The target is an HPr family phosphocarrier protein from Entomospira.

Target sequence: MRSVVVKIENKEGLHARPASMIMQCASEFDSSVYLVVHQERVNAKSIMSLIGVSALYGSEVTLEIDGEDEAQAEEALKAVFASKFGEE

Starting antibody Fv, with heavy (HC) and light (LC) chains each numbered sequentially: VH: EVQLVESGGGLVQPGGSLRLSCAASGFTNDFGKMHWVRQAPGKGLEWVAYIIPRYGTTSYADSVKGRFTISADTSKNTAYLQMNSLRAEDTAVYYCAREVILNPFAEDDEDLTAIDYWGQGTLVTVSS VL: DIQMTQSPSSLSASVGDRVTITCRASQSISNYLAWYQQKPGKAPKLLIYSASSLQSGVPSRFSGSRSGTDFTLTISSLQPEDFATYYCQQRASRVRTFGQGTKVEIK

Backbone model:
């Protein structure tokens, strides 16, 4: 199991488009992926669950990743957050 | 229209090599796993390998590990299976297949992906 | 590797019969199981994913269920077009495995 802290660095925060990008990335891997913020733990492979979390610019979120490909999933997900979801 | 088209099958001697190609078209995105699944004549399905083309992550069945290499060229939407040190037991129809997200709106705690697209297969015969 | 033991290997049934096919996993795989139908000379077709979810376009006479490591595919009323071989497949491990298959023959 891996636990890594990432930051919401795009100015518009975690809205539908970033949620879709997180879901699509997480879903490529076999590992379970949960996003933890504001004491909520949501399935990162469910866009409905991700949309329900309103993480703002500057928020820290924790990714909990567990499975045989967890190292590769972590690397890929960190890159998605670091890219600011292709937003400013 | 979504299509997967395999090519590169044929007759090869034991110990030989062959490269299969799987060209994908009609997909609206380029994410998801690409699989190779084989079926020996009159036998069941045997999973061979997958690749995550976007990230290059691979997995192999024990029966082919060290002999087969799966790869992808995302610019051509094509996956490949390089088969070395072929044995008679490798004789099969080789399908390529694509794993997709079937229901991204589910509130289930489990992901909802499965192989949903299959090519028509290409025959590989390993015989003296 | 996770072994999938499928039973029976074959069966014969009449149109209208209720048919059940069982897959047992060698370890816990949660709901990471799919069922496929394959007709002679054709590629497999997805029927059920996530153990019990019916794929779009698949007739409602097909259903899947789980009890622990035992998984069941049920055809509530067998039709002539259901003559095929059926496979379960697990995706709980990076190394996928299929069951051995169940051939369904119409009497």

All structures and binding effects here are model predictions, not experimental findings.

The first mutant swaps HC K to Y at position 33 and HC I to K at position 52. K33 forms a salt bridge with target D30 and hydrogen-bonds to the target E28 backbone, while I52 rests against target E28 and F29. In silico, the pair should sharply lower affinity relative to the starting baseline. No reliable pose emerges. Losing a salt bridge and putting a charge beside an aromatic ring could both contribute.

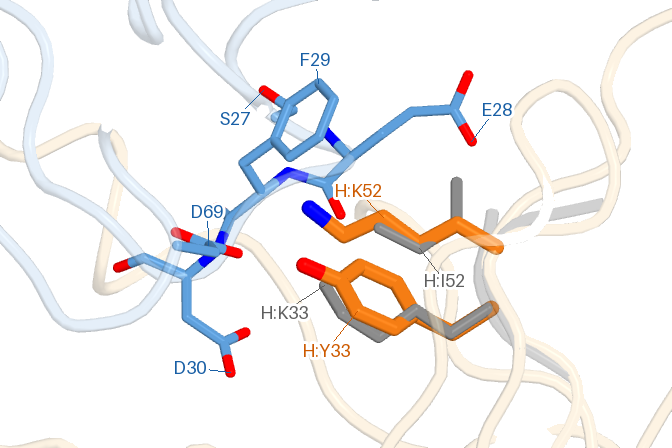
HC K33Y and I52K overlaid on the baseline pose near target E28, F29 and D30, with old side chains gray, new ones orange and target residues blue. Each close-up shows one of several predicted models, with close polar atoms joined by dashes; some don't hold up in repeat predictions, and the text doesn't count them.

Next come HC Y to S at position 55 and LC R to Y at position 96. Y55 lies against target E28, F29 and A76, and R96 pairs with target D30. The predicted effect on binding is a large reduction. The complex cannot be placed with confidence, perhaps because serine covers little surface and tyrosine cannot offset the aspartate's charge.

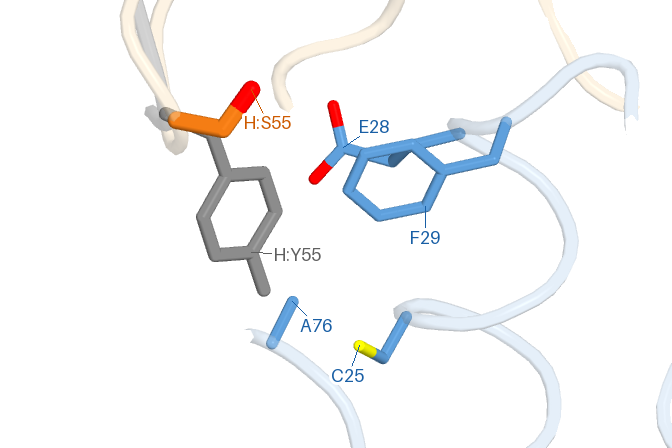
HC Y55S overlaid on the baseline pose, with target C25, E28, F29 and A76.

Another mutant combines HC Y to Q at position 50 with HC D to E at position 109. Y50 hydrogen-bonds to target D30, and D109 makes a backbone hydrogen bond with target N43. Modelled binding is diminished. Both bonds survive, but HC F31 loses touch with target Q24 and E28, and HC G32 loses its bond to E28. The cost may lie in that neighboring loop, though either swap could be responsible.

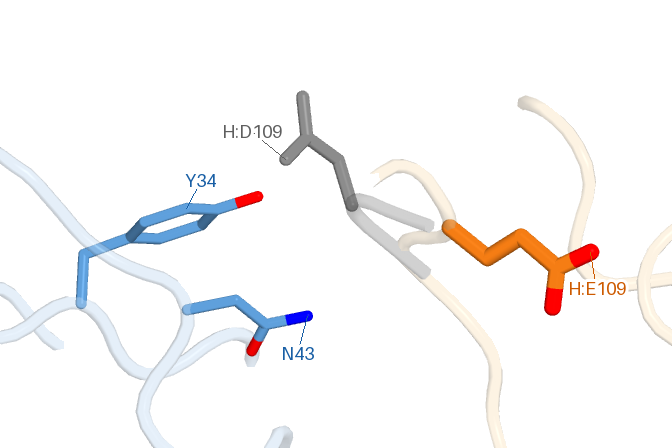
HC D109E beside target Y34 and N43.

LC R to H at position 96 is tested alone, replacing a salt-bridge partner of target D30. This mutant behaves as a severely compromised binder in the model. It yields no dependable pose. Histidine is shorter and mostly neutral, so arginine's reach and charge probably matter, which also fits the earlier result with tyrosine.

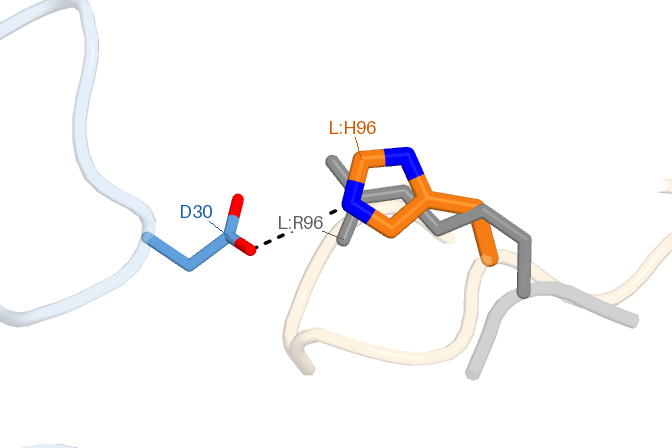
LC R96H beside target D30.

HC F to W at position 31 comes with HC F to W at position 105. F31 contacts target Q24 and E28, and F105 contacts target I47 and M48. In silico, these swaps should leave affinity about the same. All those contacts persist, and W31 adds a hydrogen bond to target Q24 and contact with C25. Both sites seem to have room for a larger ring, but the baseline stands.

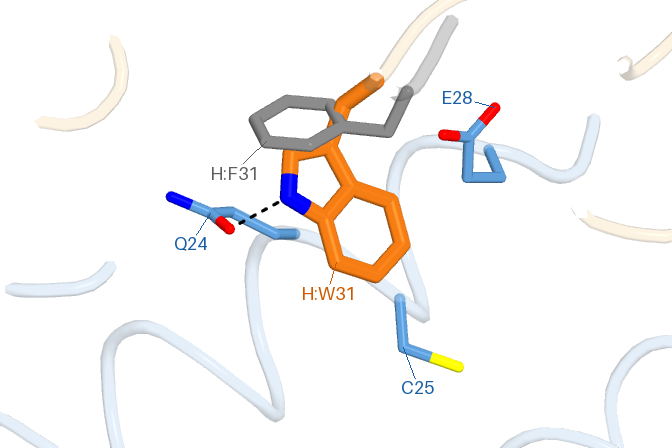
HC F31W with target Q24, C25 and E28.

The next swaps are HC G to F at position 32 and HC D to N at position 111. G32 bonds to target E28 through its backbone, while D111 has no consistent target contact. The computed effect against the baseline is a steep reduction in binding. The pose becomes uncertain. A ring may crowd the close approach that glycine allows, although an indirect effect of N111 remains possible.

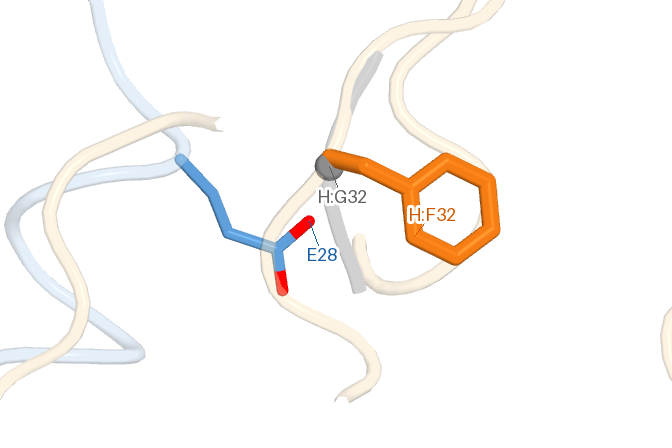
HC G32F overlaid on the baseline pose near target E28.

HC F to W at position 105 now appears alone, at the contact with target I47 and M48. Predicted binding is roughly preserved. W105 sits against target I47 but no longer M48. This hydrophobic patch appears to accept either ring without rewarding the larger, and the baseline keeps phenylalanine.

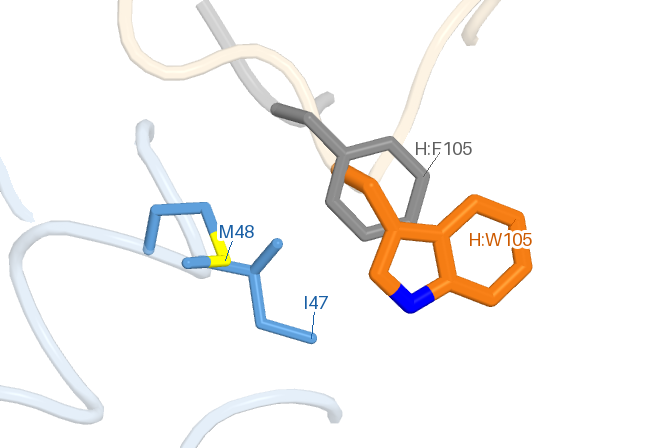
HC F105W with target I47 and M48.

HC K to R at position 33 is paired with HC P to L at position 104. K33 engages target D30 and the E28 backbone. P104 touches target M23 and shares a backbone hydrogen bond with target I47. The mutant is modelled as a much poorer binder. No trustworthy pose is found even though the charge is kept. Arginine may fit badly, or the loop may need proline's rigidity.

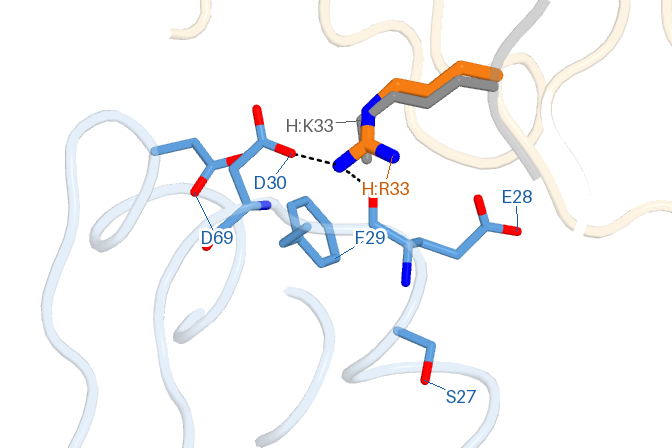
HC K33R among target S27, E28, F29, D30 and D69.

HC T to V at position 57 changes a residue that only grazes target F29 and Q72. In silico, this swap should raise affinity, and it enters the baseline. V57 settles against target Q72. Valine has threonine's shape with a methyl in place of the hydroxyl, which probably suits the nonpolar stretch of the glutamine side chain.

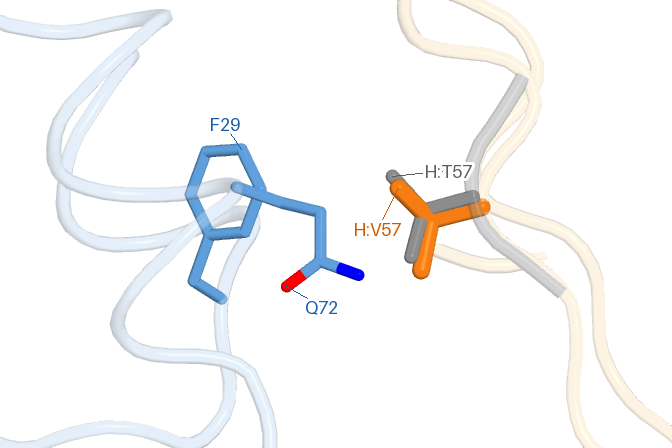
HC T57V with target F29 and Q72.

On that baseline come HC D to S at position 108 and HC T to V at position 113. D108 brushes target Y34, and T113 brushes target S27. The predicted effect on binding is an improvement, so both carry forward. S108 makes a backbone hydrogen bond with target N43, while V113 stays at the fringe of S27. Removing a charge may help the loop settle near this acidic target, but neither swap is tested alone.

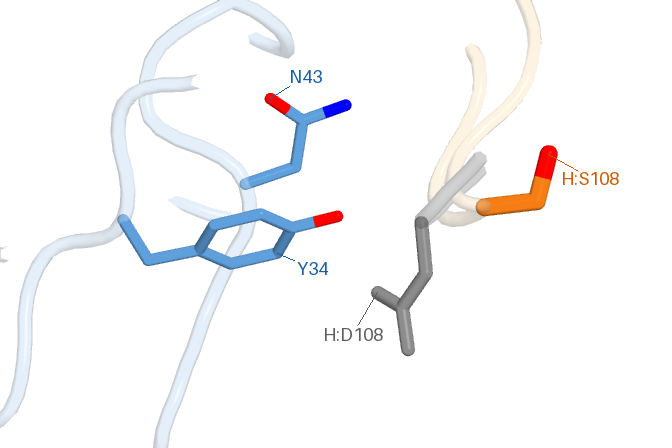
HC D108S with target Y34 and N43.

The following mutant has HC D to S at position 30 and HC G to H at position 32. HC D30 makes no lasting target contact, and G32 holds its backbone bond to target E28. Computed binding is greatly diminished. HC S30 is likewise unengaged, while H32 loses the bond and only skims target S27 and E28. As with phenylalanine, added bulk may disturb the backbone's approach.

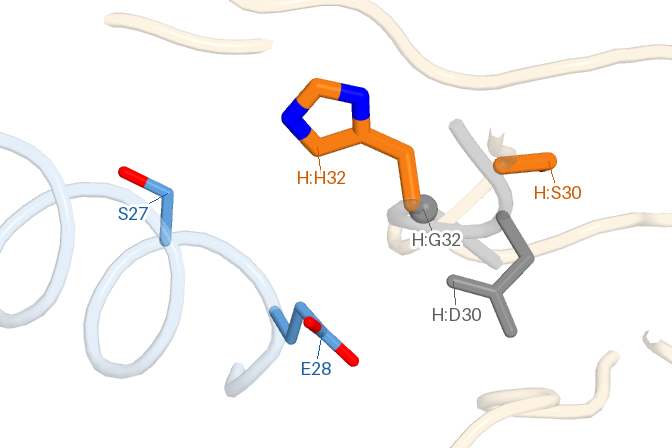
HC G32H and D30S near target S27 and E28.

HC G to A at position 32 is combined with HC F to I at position 105, altering the backbone bond to target E28 and the ring against target I47 and M48. The mutant is expected to be a far weaker binder than the baseline. Its placement is unresolved. Even a methyl may be too much at position 32, or isoleucine may cover the hydrophobic patch less well than a ring.

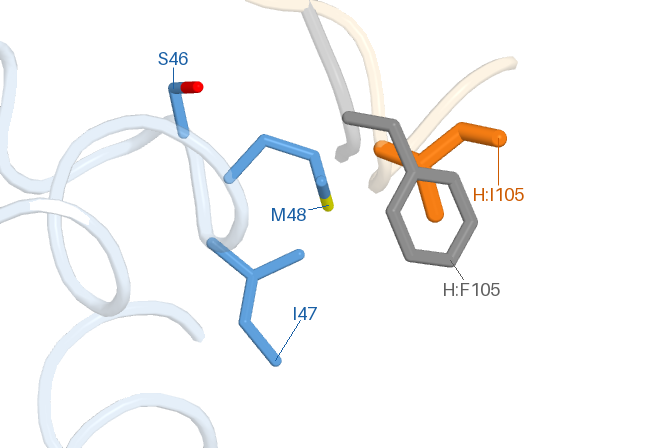
HC F105I with target S46, I47 and M48.

Next are HC I to G at position 101 and LC R to H at position 91. I101 leans on target M23 and S27, and R91 forms a salt bridge with target D30. In silico, the swaps should lower affinity substantially. No convincing pose results. Glycine removes a hydrophobic side chain and histidine largely removes a positive charge, and either loss could explain this.

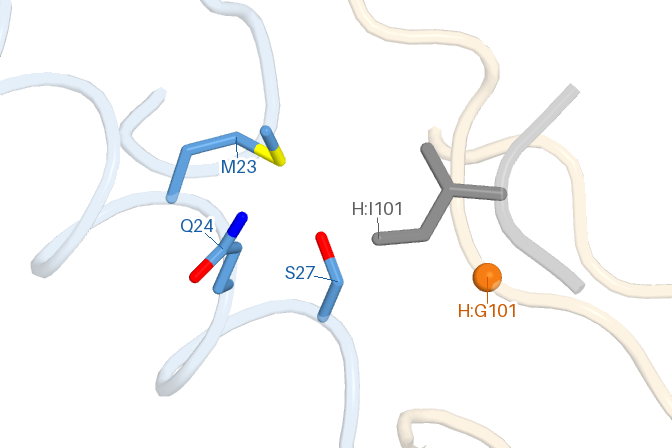
HC I101G with target M23, Q24 and S27.

HC A to P at position 106 accompanies LC R to T at position 94. A106 makes a backbone hydrogen bond with target S46, while R94 lies against target E68 and bonds to it through the backbone. The modelled effect on binding is an improvement, and both swaps join the baseline. P106 trades that bond for contact with target K45 and S46. T94 keeps its backbone bond, adds a hydrogen bond to E68 and nestles against target D30 and D69. LC S93 also gains a hydrogen bond to E68. Proline may stiffen its loop and the shorter threonine may allow a closer fit, but their shares are unknown.

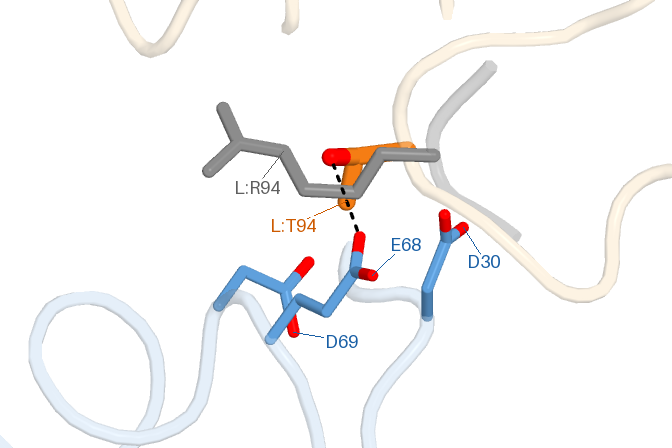
LC R94T with target D30, E68 and D69.

HC F to P at position 31 replaces the ring against target Q24 and E28. Predicted binding is essentially preserved, and the baseline is unchanged. P31 touches the same residues, although HC P106 loses contact with target K45. Together with the tryptophan result, this suggests that the site accepts rings of quite different sizes.

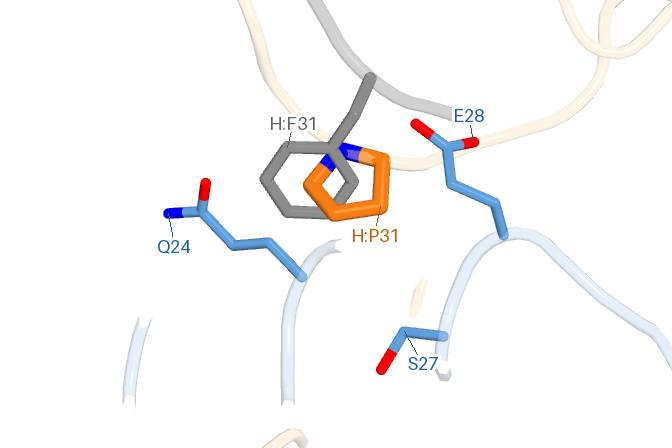
HC F31P with target Q24, S27 and E28.

HC G to Q at position 32 comes with HC Y to T at position 55. G32 bonds to target E28, and Y55 now covers target C25, F29 and A76. In the model, this mutant is a badly compromised binder. It has no credible pose. Crowding at position 32 and lost aromatic coverage at position 55 both fit the earlier mutants.

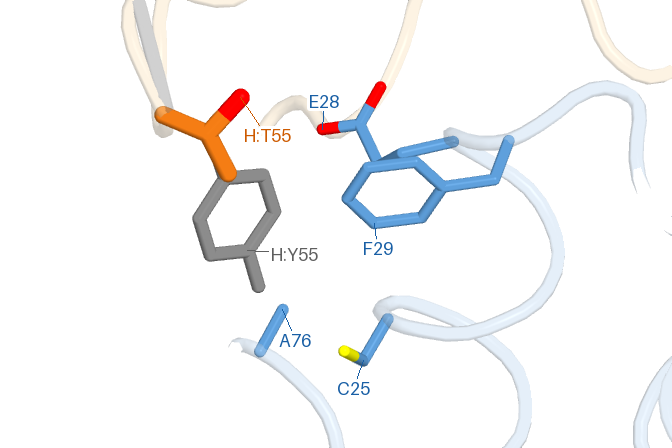
HC Y55T overlaid on the baseline pose, with target C25, E28, F29 and A76.

The best design carries HC T57V, D108S, T113V and A106P with LC R94T. It has a confidently modelled interface and is predicted to bind far better than the start.

Final sequence: VH: EVQLVESGGGLVQPGGSLRLSCAASGFTNDFGKMHWVRQAPGKGLEWVAYIIPRYGVTSYADSVKGRFTISADTSKNTAYLQMNSLRAEDTAVYYCAREVILNPFPESDEDLVAIDYWGQGTLVTVSS VL: DIQMTQSPSSLSASVGDRVTITCRASQSISNYLAWYQQKPGKAPKLLIYSASSLQSGVPSRFSGSRSGTDFTLTISSLQPEDFATYYCQQRASTVRTFGQGTKVEIK

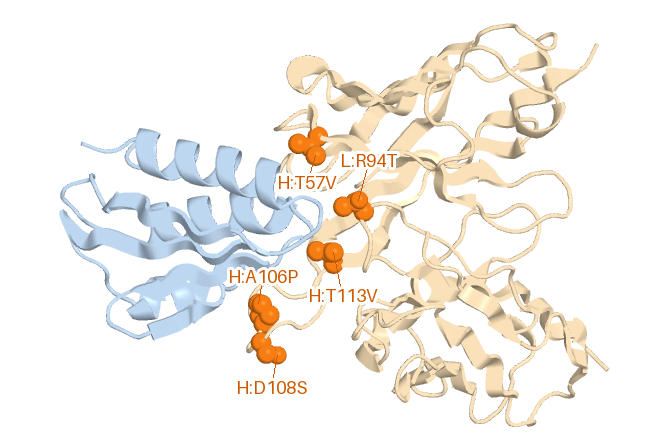
The final complex, with the target pale blue, the binder pale orange and the side chains changed from the start as orange spheres.

For this target, the predictions favor surrounding its D30 with positive side chains: HC K33, LC R91 and LC R96. Only the need for R96 is shown by a lone swap. They also favor glycine at HC 32, against target E28, and a large aromatic at HC 55, over target F29. Every replacement at those positions fares much worse, though always alongside another swap. Hydrophobic contact comes from HC I52 at target E28 and F29, HC I101 at target S27, and phenylalanine or tryptophan at HC 105 against target I47. HC 31 is comparatively permissive.

The predicted gains come from compact, uncharged residues around this core: HC V57 at target Q72, HC S108 at target N43 (with HC V113), and HC P106 at target K45 and S46 together with LC T94 at target E68. The changes to avoid are removing positive charge near target D30, adding a side chain at HC 32, and shrinking HC 55 or HC 101.